# A nanobody against ATP synthase subunit delta, change by change

The starting design is a 119-residue nanobody sitting on a mostly helical patch of ATP synthase subunit delta from an unclassified Nitrospinota bacterium. All the structures and binding effects described here are computed, not measured.

Target sequence: MIGTLLARRYAKALFEVVKKADGAIEGNFEKVSQELKSFCTLLEDNPGLQSIFYNPSISIHHKKKLLEELIQRTGPLPVVANFITLLLEKGRLRNLSIIASVFEQLSYQILNKAQATVTAAWPLSEKEELELKAKLHALTGAKEVILSLKTDPQLIGGMVVQIGSTVYDGSLKRQLENLKEELIRR

Starting nanobody: QVQLQESGGGLVQAGGSLRLSCAASGTISSILYMGWYRQAPGKQREWVAGITLSGITDYADFVKGRFTISRDNAKNTVFLQMNSLKPEDTAVYYCNRFDGFGKSGRGPWGKGTQVTVSS

Predicted starting complex, target first:
């Protein structure tokens, strides 16, 4: 179906816009993906609304007014609002479900880069950062690990590592403490 | 908070007409979309007609040319004029609203109004 190739082009274009605007922050990709899916669900659950958008006898002006009202009430990210409006203008709104699916797949591929937020009581040395990155690379299997280091003086002992929505605070804390002890001995 | 009450159903011979009403407890000017739906015994509920806040109407293929949806904001009422009725139009007719919250046309549904078309 030609729609799959078309969907890939639109999804890649949206992906590049989101990537450029936010420097590949995973949260924004996930939010954009969720908002696209939510709009698909809204249309699927409201066949009358869907019928209006798909009816060629209804002018693009009227369809845009309806879409503007939906956007005002649902409040999606501006990039999502602009993208859905573009699809409507290009007669591609029927392809939104496929486009959203491809966008999600692209987002998963970039998430093969693991971003780890590390919260510790004290700043890590450069050597400790390299060893932590190596351990997290081995743990995650990700192609690249990007560390975001935070210091929380109220954290009494240990270290909390968060990768995406997953928190490693049990076995990883023990591994990092063993590494820290080895560094202190040497 | 807008509550909706369907009325105007009844028994009519094939070829006849009925006018359904959907009365709102509050102003309908805040409702983005109003839809009429129907459910025959043993069948799934299906969309029949809809009207937007700006007055754009659309219809399911099986009622085009026979049914007309309209709204009267002064009376807080949406109407479905049903002409040239057929026995297959026999169903309970429901209205429902969509106000943009991301809620679907799933409900809550009212009691509906029964339309019965005899052959």
């Amino acid at each position: 179906m030609i729609g799959t190739l078309l969907a890939r082009r639109y999804a890649k274009a949206l992906f590049e816009v989101v990537k450029k605007a936010d420097g590949a922050i995973e949260g924004n990709f996930e939010k954009v993906s969720q908002e696209l899916k939510s709009f698909c669900t809204l249309l699927e659950d409201n066949p009358g609304l869907q019928s209006i958008f798909y009816n060629p006898s209804i002018s693009i002006h009227h369809k845009k007014k309806l879409l503007e009202e939906l956007i005002q009430r649902t409040g999606p990210l501006p990039v999502v609002a602009n993208f859905i409006t573009l699809l409507l203008e290009k007669g591609r709104l029927r392809n939104l479900s496929i486009i959203a699916s491809v966008f999600e797949q692209l987002s998963y591929q970039i998430l093969n880069k693991a971003q780890a937020t590390v919260t510790a009581a004290w700043p890590l040395s450069e050597k400790e950062e390299l060893e932590l990155k190596a351990k997290l690379h081995a743990l995650t299997g990700a192609k690249e690990v990007i560390l975001s280091l935070k210091t929380d003086p109220q954290l009494i002992g240990g270290m909390v590592v968060q990768i995406g929505s997953t928190v490693y605070d049990g076995s990883l804390k023990r591994q990092l403490e063993n590494l820290k002890e080895e560094l202190i001995r040497r | 908070q807008v509550q909706l009450q369907e009325s105007g159903g009844g028994l009519v011979q094939a070829g006849g007409s009925l006018r359904l009403s959907c009365a709102a407890s509050g102003t309908i000017s805040s409702i983005l979309y109003m839809g009429w739906y129907r459910q025959a015994p043993g069948k799934q509920r299906e969309w029949v007609a809809g009207i937007t806040l700006s007055g754009i109407t659309d219809y399911a293929d099986f009622v085009k040319g026979r049914f007309t949806i309209s709204r009267d904001n002064a009376k807080n009422t949406v109407f479905l004029q049903m002409n040239s009725l057929k026995p297959e139009d026999t169903a309970v007719y429901y209205c429902n609203r969509f106000d943009g919250f991301g809620k679907s046309g799933r409900g809550p549904w009212g009691k509906g109004t029964q339309v019965t078309v005899s052959s």

Numbering runs sequentially along each chain, without an antibody scheme. The binder's Leu32 and Tyr33 (CDR1), Thr52 (CDR2) and Phe98 (CDR3) cover a hydrophobic surface formed by target Leu42, Leu49, Ile52, Leu66 and Leu70. Around it, the binder makes polar contacts with target Asp45, Ser51, Asn55 and Arg73. Each candidate is built from the working design, meaning the best sequence so far.

## 1. Y33K, T52I, L53Y, D58W

Binder Tyr33 rests against target Gly48, Leu49 and Ile52, and Thr52 against target Leu66. Binder Leu53 grazes target Glu69 and Arg73, while Asp58 hydrogen-bonds to target Ser51 and Asn55.

This variant is predicted to bind far less tightly than the working design and is dropped. It has no reliable pose. Burying lysine against hydrophobic residues is a plausible cost, though any of the changes could contribute.

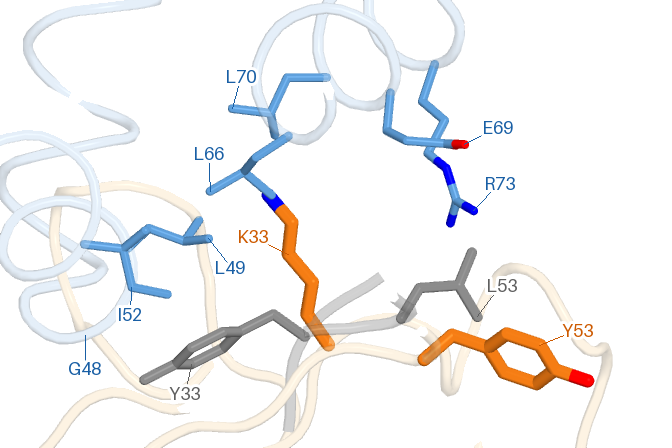
Y33K and L53Y laid onto the earlier pose near target Leu49, Ile52 and Glu69, with old side chains gray, new ones orange and target residues blue. Only one of the repeated predictions is pictured each time, with dashes for its possible hydrogen bonds; only those that persist from model to model count as bonds in the text.

## 2. L32K, F98V, S104Y, G105D

Binder Leu32 lies against target Leu66, Glu69, Leu70 and Arg73, and Phe98 against target Leu42, Leu49 and Leu70. In CDR3, Ser104 and Gly105 skim target Asp45 and Asn46.

The prediction flags a large affinity loss, so nothing is kept. The binder cannot be placed with confidence. Charging one central side chain and shrinking another probably undermines the packing around target Leu70.

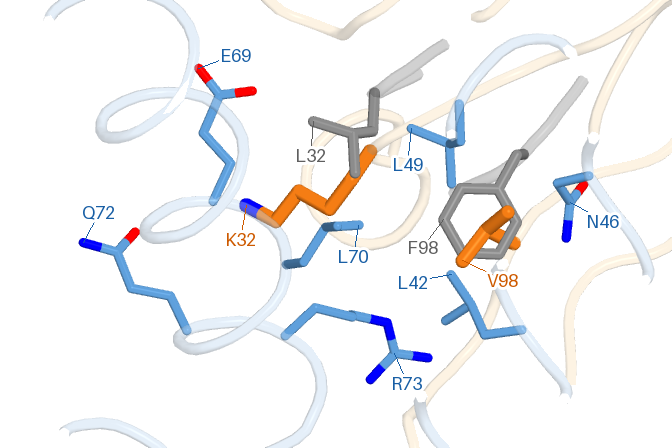
L32K and F98V with target Leu42, Leu49, Leu70 and Arg73.

## 3. L32R, D58N

These changes replace binder Leu32, which sits on target Leu66 and Leu70, and binder Asp58, the partner of target Ser51 and Asn55.

The sequence containing both is modelled as binding much more loosely and is discarded. No dependable pose emerges. Arginine on the leucine patch, close to the target's positive Arg73, is the likelier culprit, but neither change is tested alone.

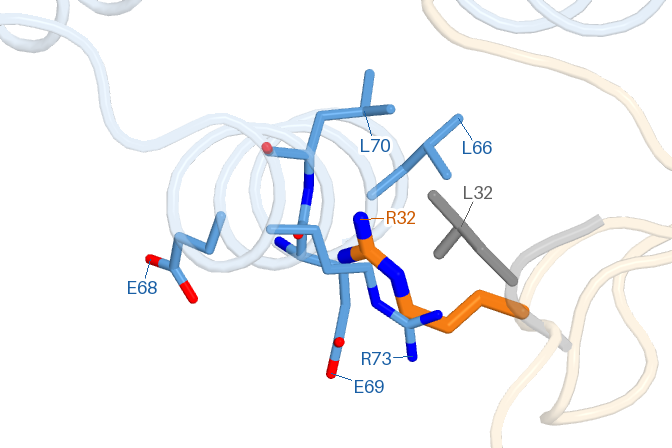
L32R superimposed on the earlier pose, beside target Leu66, Leu70 and Arg73.

## 4. D99N

Asp99 in CDR3 makes a backbone hydrogen bond with target Arg73.

With the working design as the baseline, D99N leaves predicted affinity about level, and aspartate stays. Asn99 makes the same bond, which may explain why removing the charge matters little here.

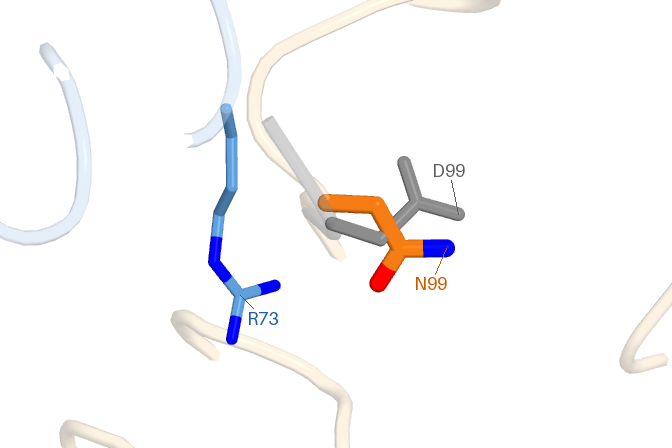
D99N beside target Arg73.

## 5. F98Y, G100N, S104D, R106A

Within CDR3, Phe98 covers target Leu42, Leu49 and Leu70, and Arg106 forms a salt bridge with target Asp45. Binder Gly100 brushes target Arg73 and Thr74, as Ser104 does target Asp45 and Asn46.

As a result of these changes, computed affinity decreases, and the working design stands. Tyr98 retains the leucine contacts and adds target Asn46. Asn100 and Asp104 find no stable partner, and Ala106 hardly reaches the target. The salt bridge disappears, along with binder Thr52's contact with target Leu66 and Asp99's bond to target Arg73. Those losses probably outweigh the gain.

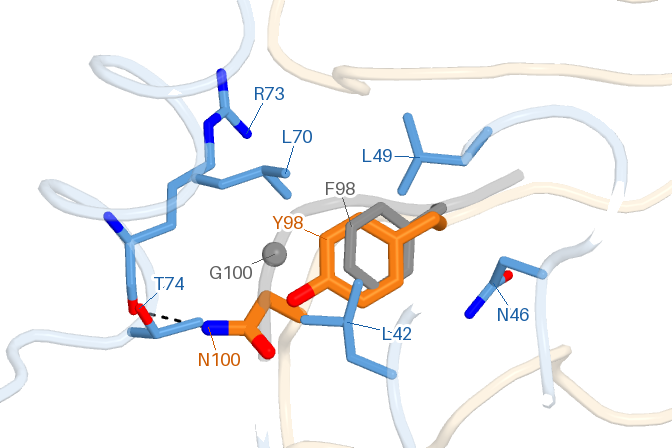
F98Y and G100N with target Leu42, Asn46, Leu49, Leu70 and Arg73.

## 6. S30L, L32F, I56V, S104R

Binder Ser30 makes a backbone hydrogen bond with target Arg73, and Leu32 occupies the adjacent leucine patch. Binder Ile56 meets target Ile58 and His62, while Ser104 lightly touches target Asp45 and Asn46.

This variant is expected to bind far less tightly and is set aside. Without a trustworthy pose, contacts cannot explain why. Phenylalanine may be too bulky for position 32 despite being hydrophobic.

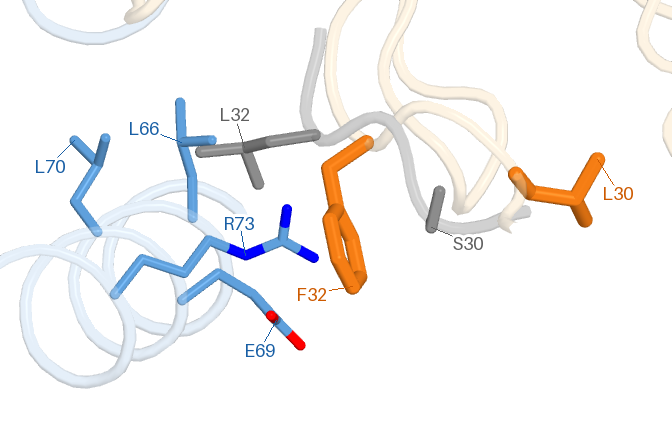
L32F and S30L laid onto the earlier pose against target Leu66, Glu69, Leu70 and Arg73.

## 7. S54F, D58S

In CDR2, Ser54 has no consistent target contact, and Asp58 hydrogen-bonds to target Ser51 and Asn55.

The prediction points to an affinity gain, and this becomes the working design. Phe54 lies across target Lys65, Leu66 and Glu69. Ser58 hydrogen-bonds to the backbone of target Gly48 and touches target Ile52. Nearby, binder Leu53 settles on target Glu69, and binder Ile56 moves from target Ile58 to target Ile52, which binder Tyr33 releases.

The ring plausibly extends the hydrophobic contact over the leucine and the carbon stems of its charged neighbours, while serine may allow a closer fit. Their contributions cannot be separated.

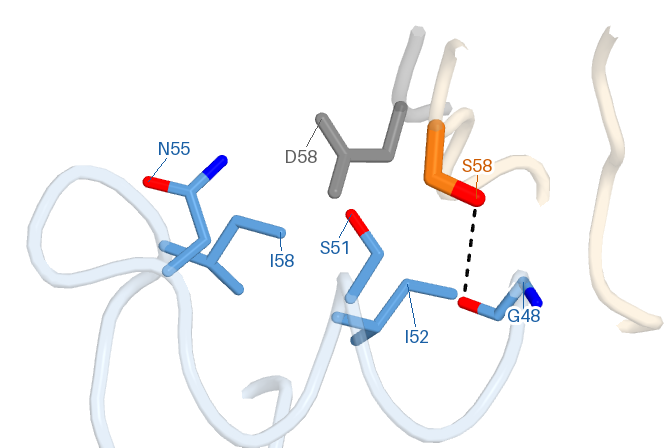
D58S among target Gly48, Ser51, Ile52 and Asn55.

## 8. T52I, S58Y

Binder Thr52 touches target Leu66, and Ser58 engages the target's Gly48 backbone and Ile52.

The sequence with this pair is predicted to bind much more loosely and is not kept. Its placement is uncertain. Both changes add bulk where the chains already meet, so crowding is a reasonable guess.

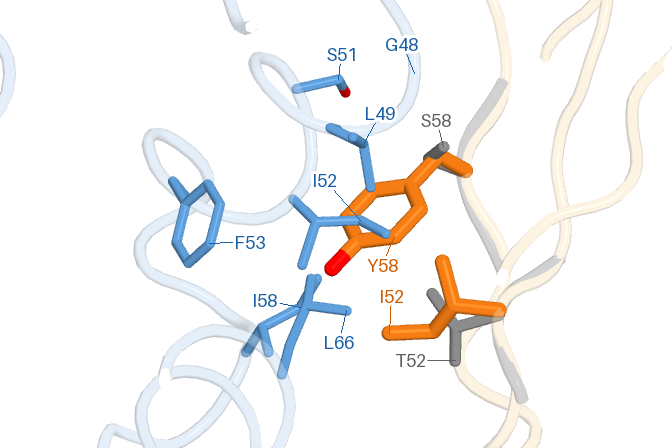
S58Y and T52I overlaid on the earlier pose near target Gly48, Ile52 and Leu66.

## 9. L32R, G100M, S104N, G105P

Binder Leu32 sits on the leucine patch. The CDR3 residues make only glancing contacts: Gly100 with target Arg73 and Thr74, Ser104 with target Asp45, and Gly105 with target Asp45 and Asn46.

Relative to the working design, the set sharply lowers modelled affinity and is dropped. No convincing pose is found. Charge at position 32 is again a suspect, although replacing two flexible glycines could also distort CDR3.

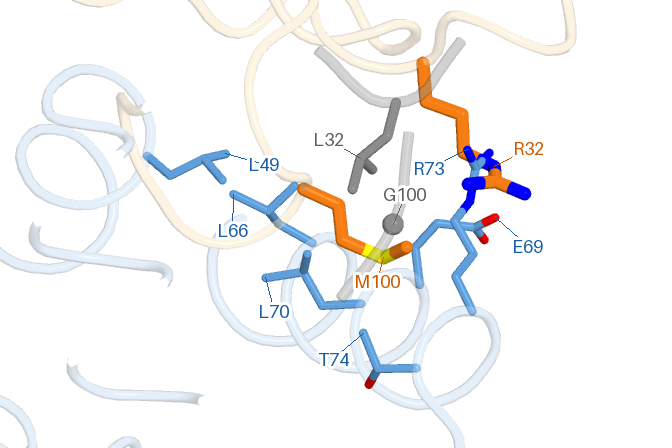
L32R and G100M laid onto the earlier pose beside target Leu66, Leu70, Arg73 and Thr74.

## 10. S58Q, G105F

Binder Ser58 bonds to the target's Gly48 backbone and touches its Ile52. Binder Gly105 just reaches target Asp45 and Asn46.

With these changes, predicted affinity falls steeply, and neither is retained. Gln58 still touches target Ile52 but bonds to target Ser51 and Asn55 instead, and Phe105 rests on target Asn46. The binder's framework residue Trp47 loses target Pro47 and Ser51. The longer glutamine may push this edge of the binder away, though Phe105 could share the blame.

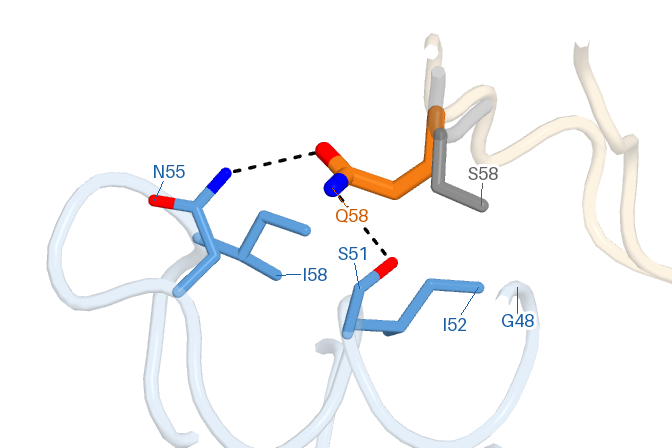
S58Q with target Gly48, Ser51, Ile52 and Asn55.

## 11. F98S, R106D

Binder Phe98 contacts target Leu42, Asn46, Leu49 and Leu70, and Arg106 pairs with target Asp45.

This variant is computed to bind far less tightly and is rejected. It yields no reliable pose. Serine would leave the leucines uncovered and aspartate could repel target Asp45, so either change may be costly.

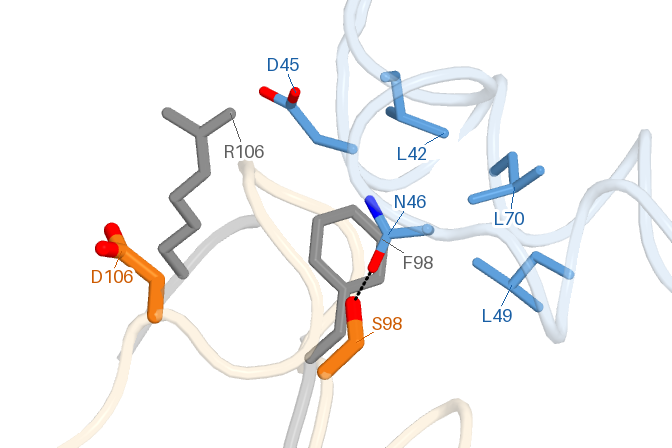
F98S and R106D with target Leu42, Asp45, Leu49 and Leu70.

## 12. L53R, S58R

Binder Leu53 leans on target Glu69, while Ser58 holds the target's Gly48 backbone and Ile52.

The forecast is an affinity loss, so the working design stays. Arg53 forms a salt bridge with target Glu69 but comes close to the like-charged target Arg73. Arg58 bonds to target Ser51 and lies along target Ser51, Ile52 and Asn55, giving up the backbone bond. Binder Trp47 loses target Ser51, while binder Ser104 gains a hydrogen bond to target Asn46. Repulsion and a poorer fit at position 58 may cost more than the new bonds return.

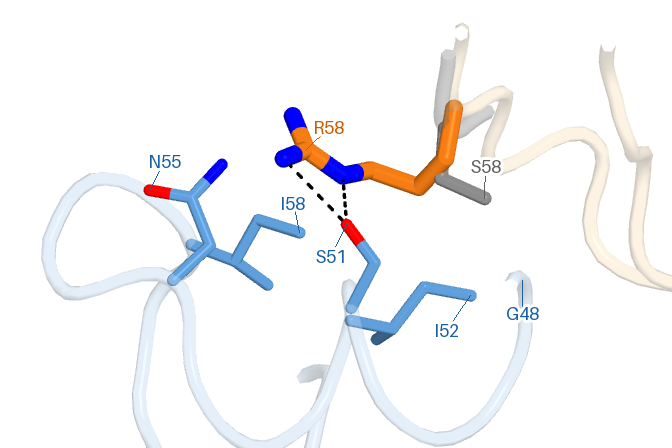
S58R beside target Gly48, Ser51, Ile52 and Asn55.

## 13. I31A

Ile31 in CDR1 makes only marginal contact with target Arg73.

The sequence containing I31A is predicted to bind more tightly and becomes the working design. Ala31 is just as peripheral, but binder Asp99 gains a salt bridge with target Arg73. The benefit therefore looks indirect: less bulk may let those charges meet.

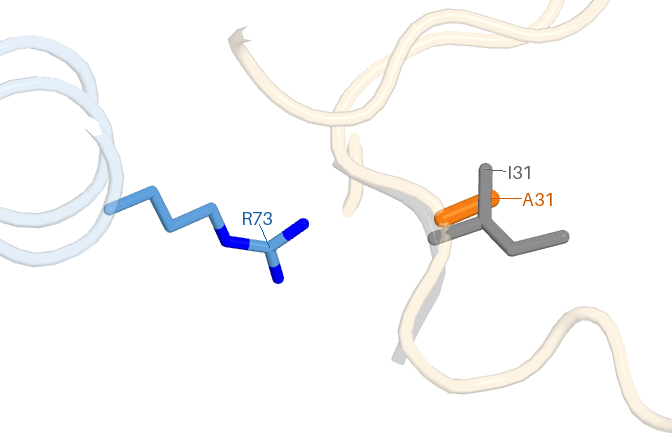
I31A near target Arg73.

## 14. S30N

Binder Ser30 has a backbone hydrogen bond with target Arg73.

Against the working design, S30N lowers computed affinity, and this candidate is dropped. Asn30 keeps the bond and binder Arg106 gains packing against target Asp45, but Asp99 loses its salt bridge with target Arg73. The loss of that bridge may account for the decline in this background.

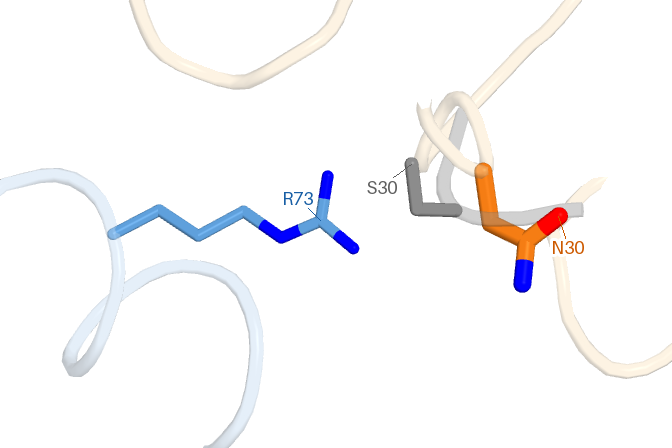
S30N next to target Arg73.

## 15. S30N, L53I, S58N, R106L

Binder Ser30 bonds with target Arg73, Leu53 rests on target Glu69, and Ser58 engages target Gly48 and Ile52. Binder Arg106 by now has no steady partner.

As a result of these changes, predicted affinity increases, and all four are kept. Asn30 and Asn58 preserve their predecessors' contacts, Ile53 only grazes target Glu69 and Arg73, and Leu106 settles against target Asn46. Binder Tyr33 gains a hydrogen bond to the target's Gly48 backbone, while binder Trp47 loses target Pro47.

The Asp99 salt bridge survives this time, so the effect of S30N appears to depend on context. The added packing and hydrogen bond may explain the gain, but no single change can claim it.

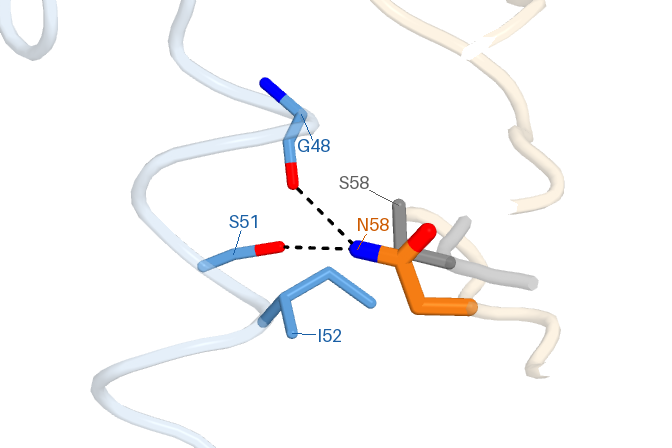
S58N with target Gly48, Ser51 and Ile52.

## The resulting design and what this target wants

Candidate 15 is the best overall, with predicted binding far better than the starting design's. It carries S30N, I31A, L53I, S54F, D58N and R106L.

Final sequence: QVQLQESGGGLVQAGGSLRLSCAASGTISNALYMGWYRQAPGKQREWVAGITIFGITNYADFVKGRFTISRDNAKNTVFLQMNSLKPEDTAVYYCNRFDGFGKSGLGPWGKGTQVTVSS

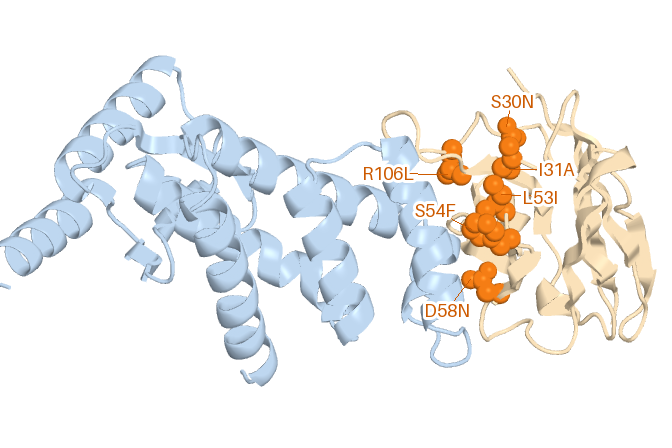
The whole final complex, with the target pale blue, the binder pale orange and side chains that differ from the start as orange spheres.

The predictions favor a hydrophobic centre, with binder Leu32, Tyr33, Thr52 and Phe98 covering the target's leucine-rich surface and Phe54 extending it toward target Lys65. Every candidate that alters one of those four central residues fares worse, although always alongside other changes.

At the rim, they favor a compact polar residue at binder position 58, serine or asparagine, bonded to the target's Gly48 backbone. They also favor a small residue at binder position 31, with Asp99 available to pair with target Arg73. Leucine is acceptable at binder position 106, so a salt bridge to target Asp45 appears dispensable.

The predictions argue against charge or extra bulk at binder position 32, a smaller side chain at 98, and long or aromatic side chains at 58. New polar contacts at the edge seem a poor trade when they disturb the packing already in place.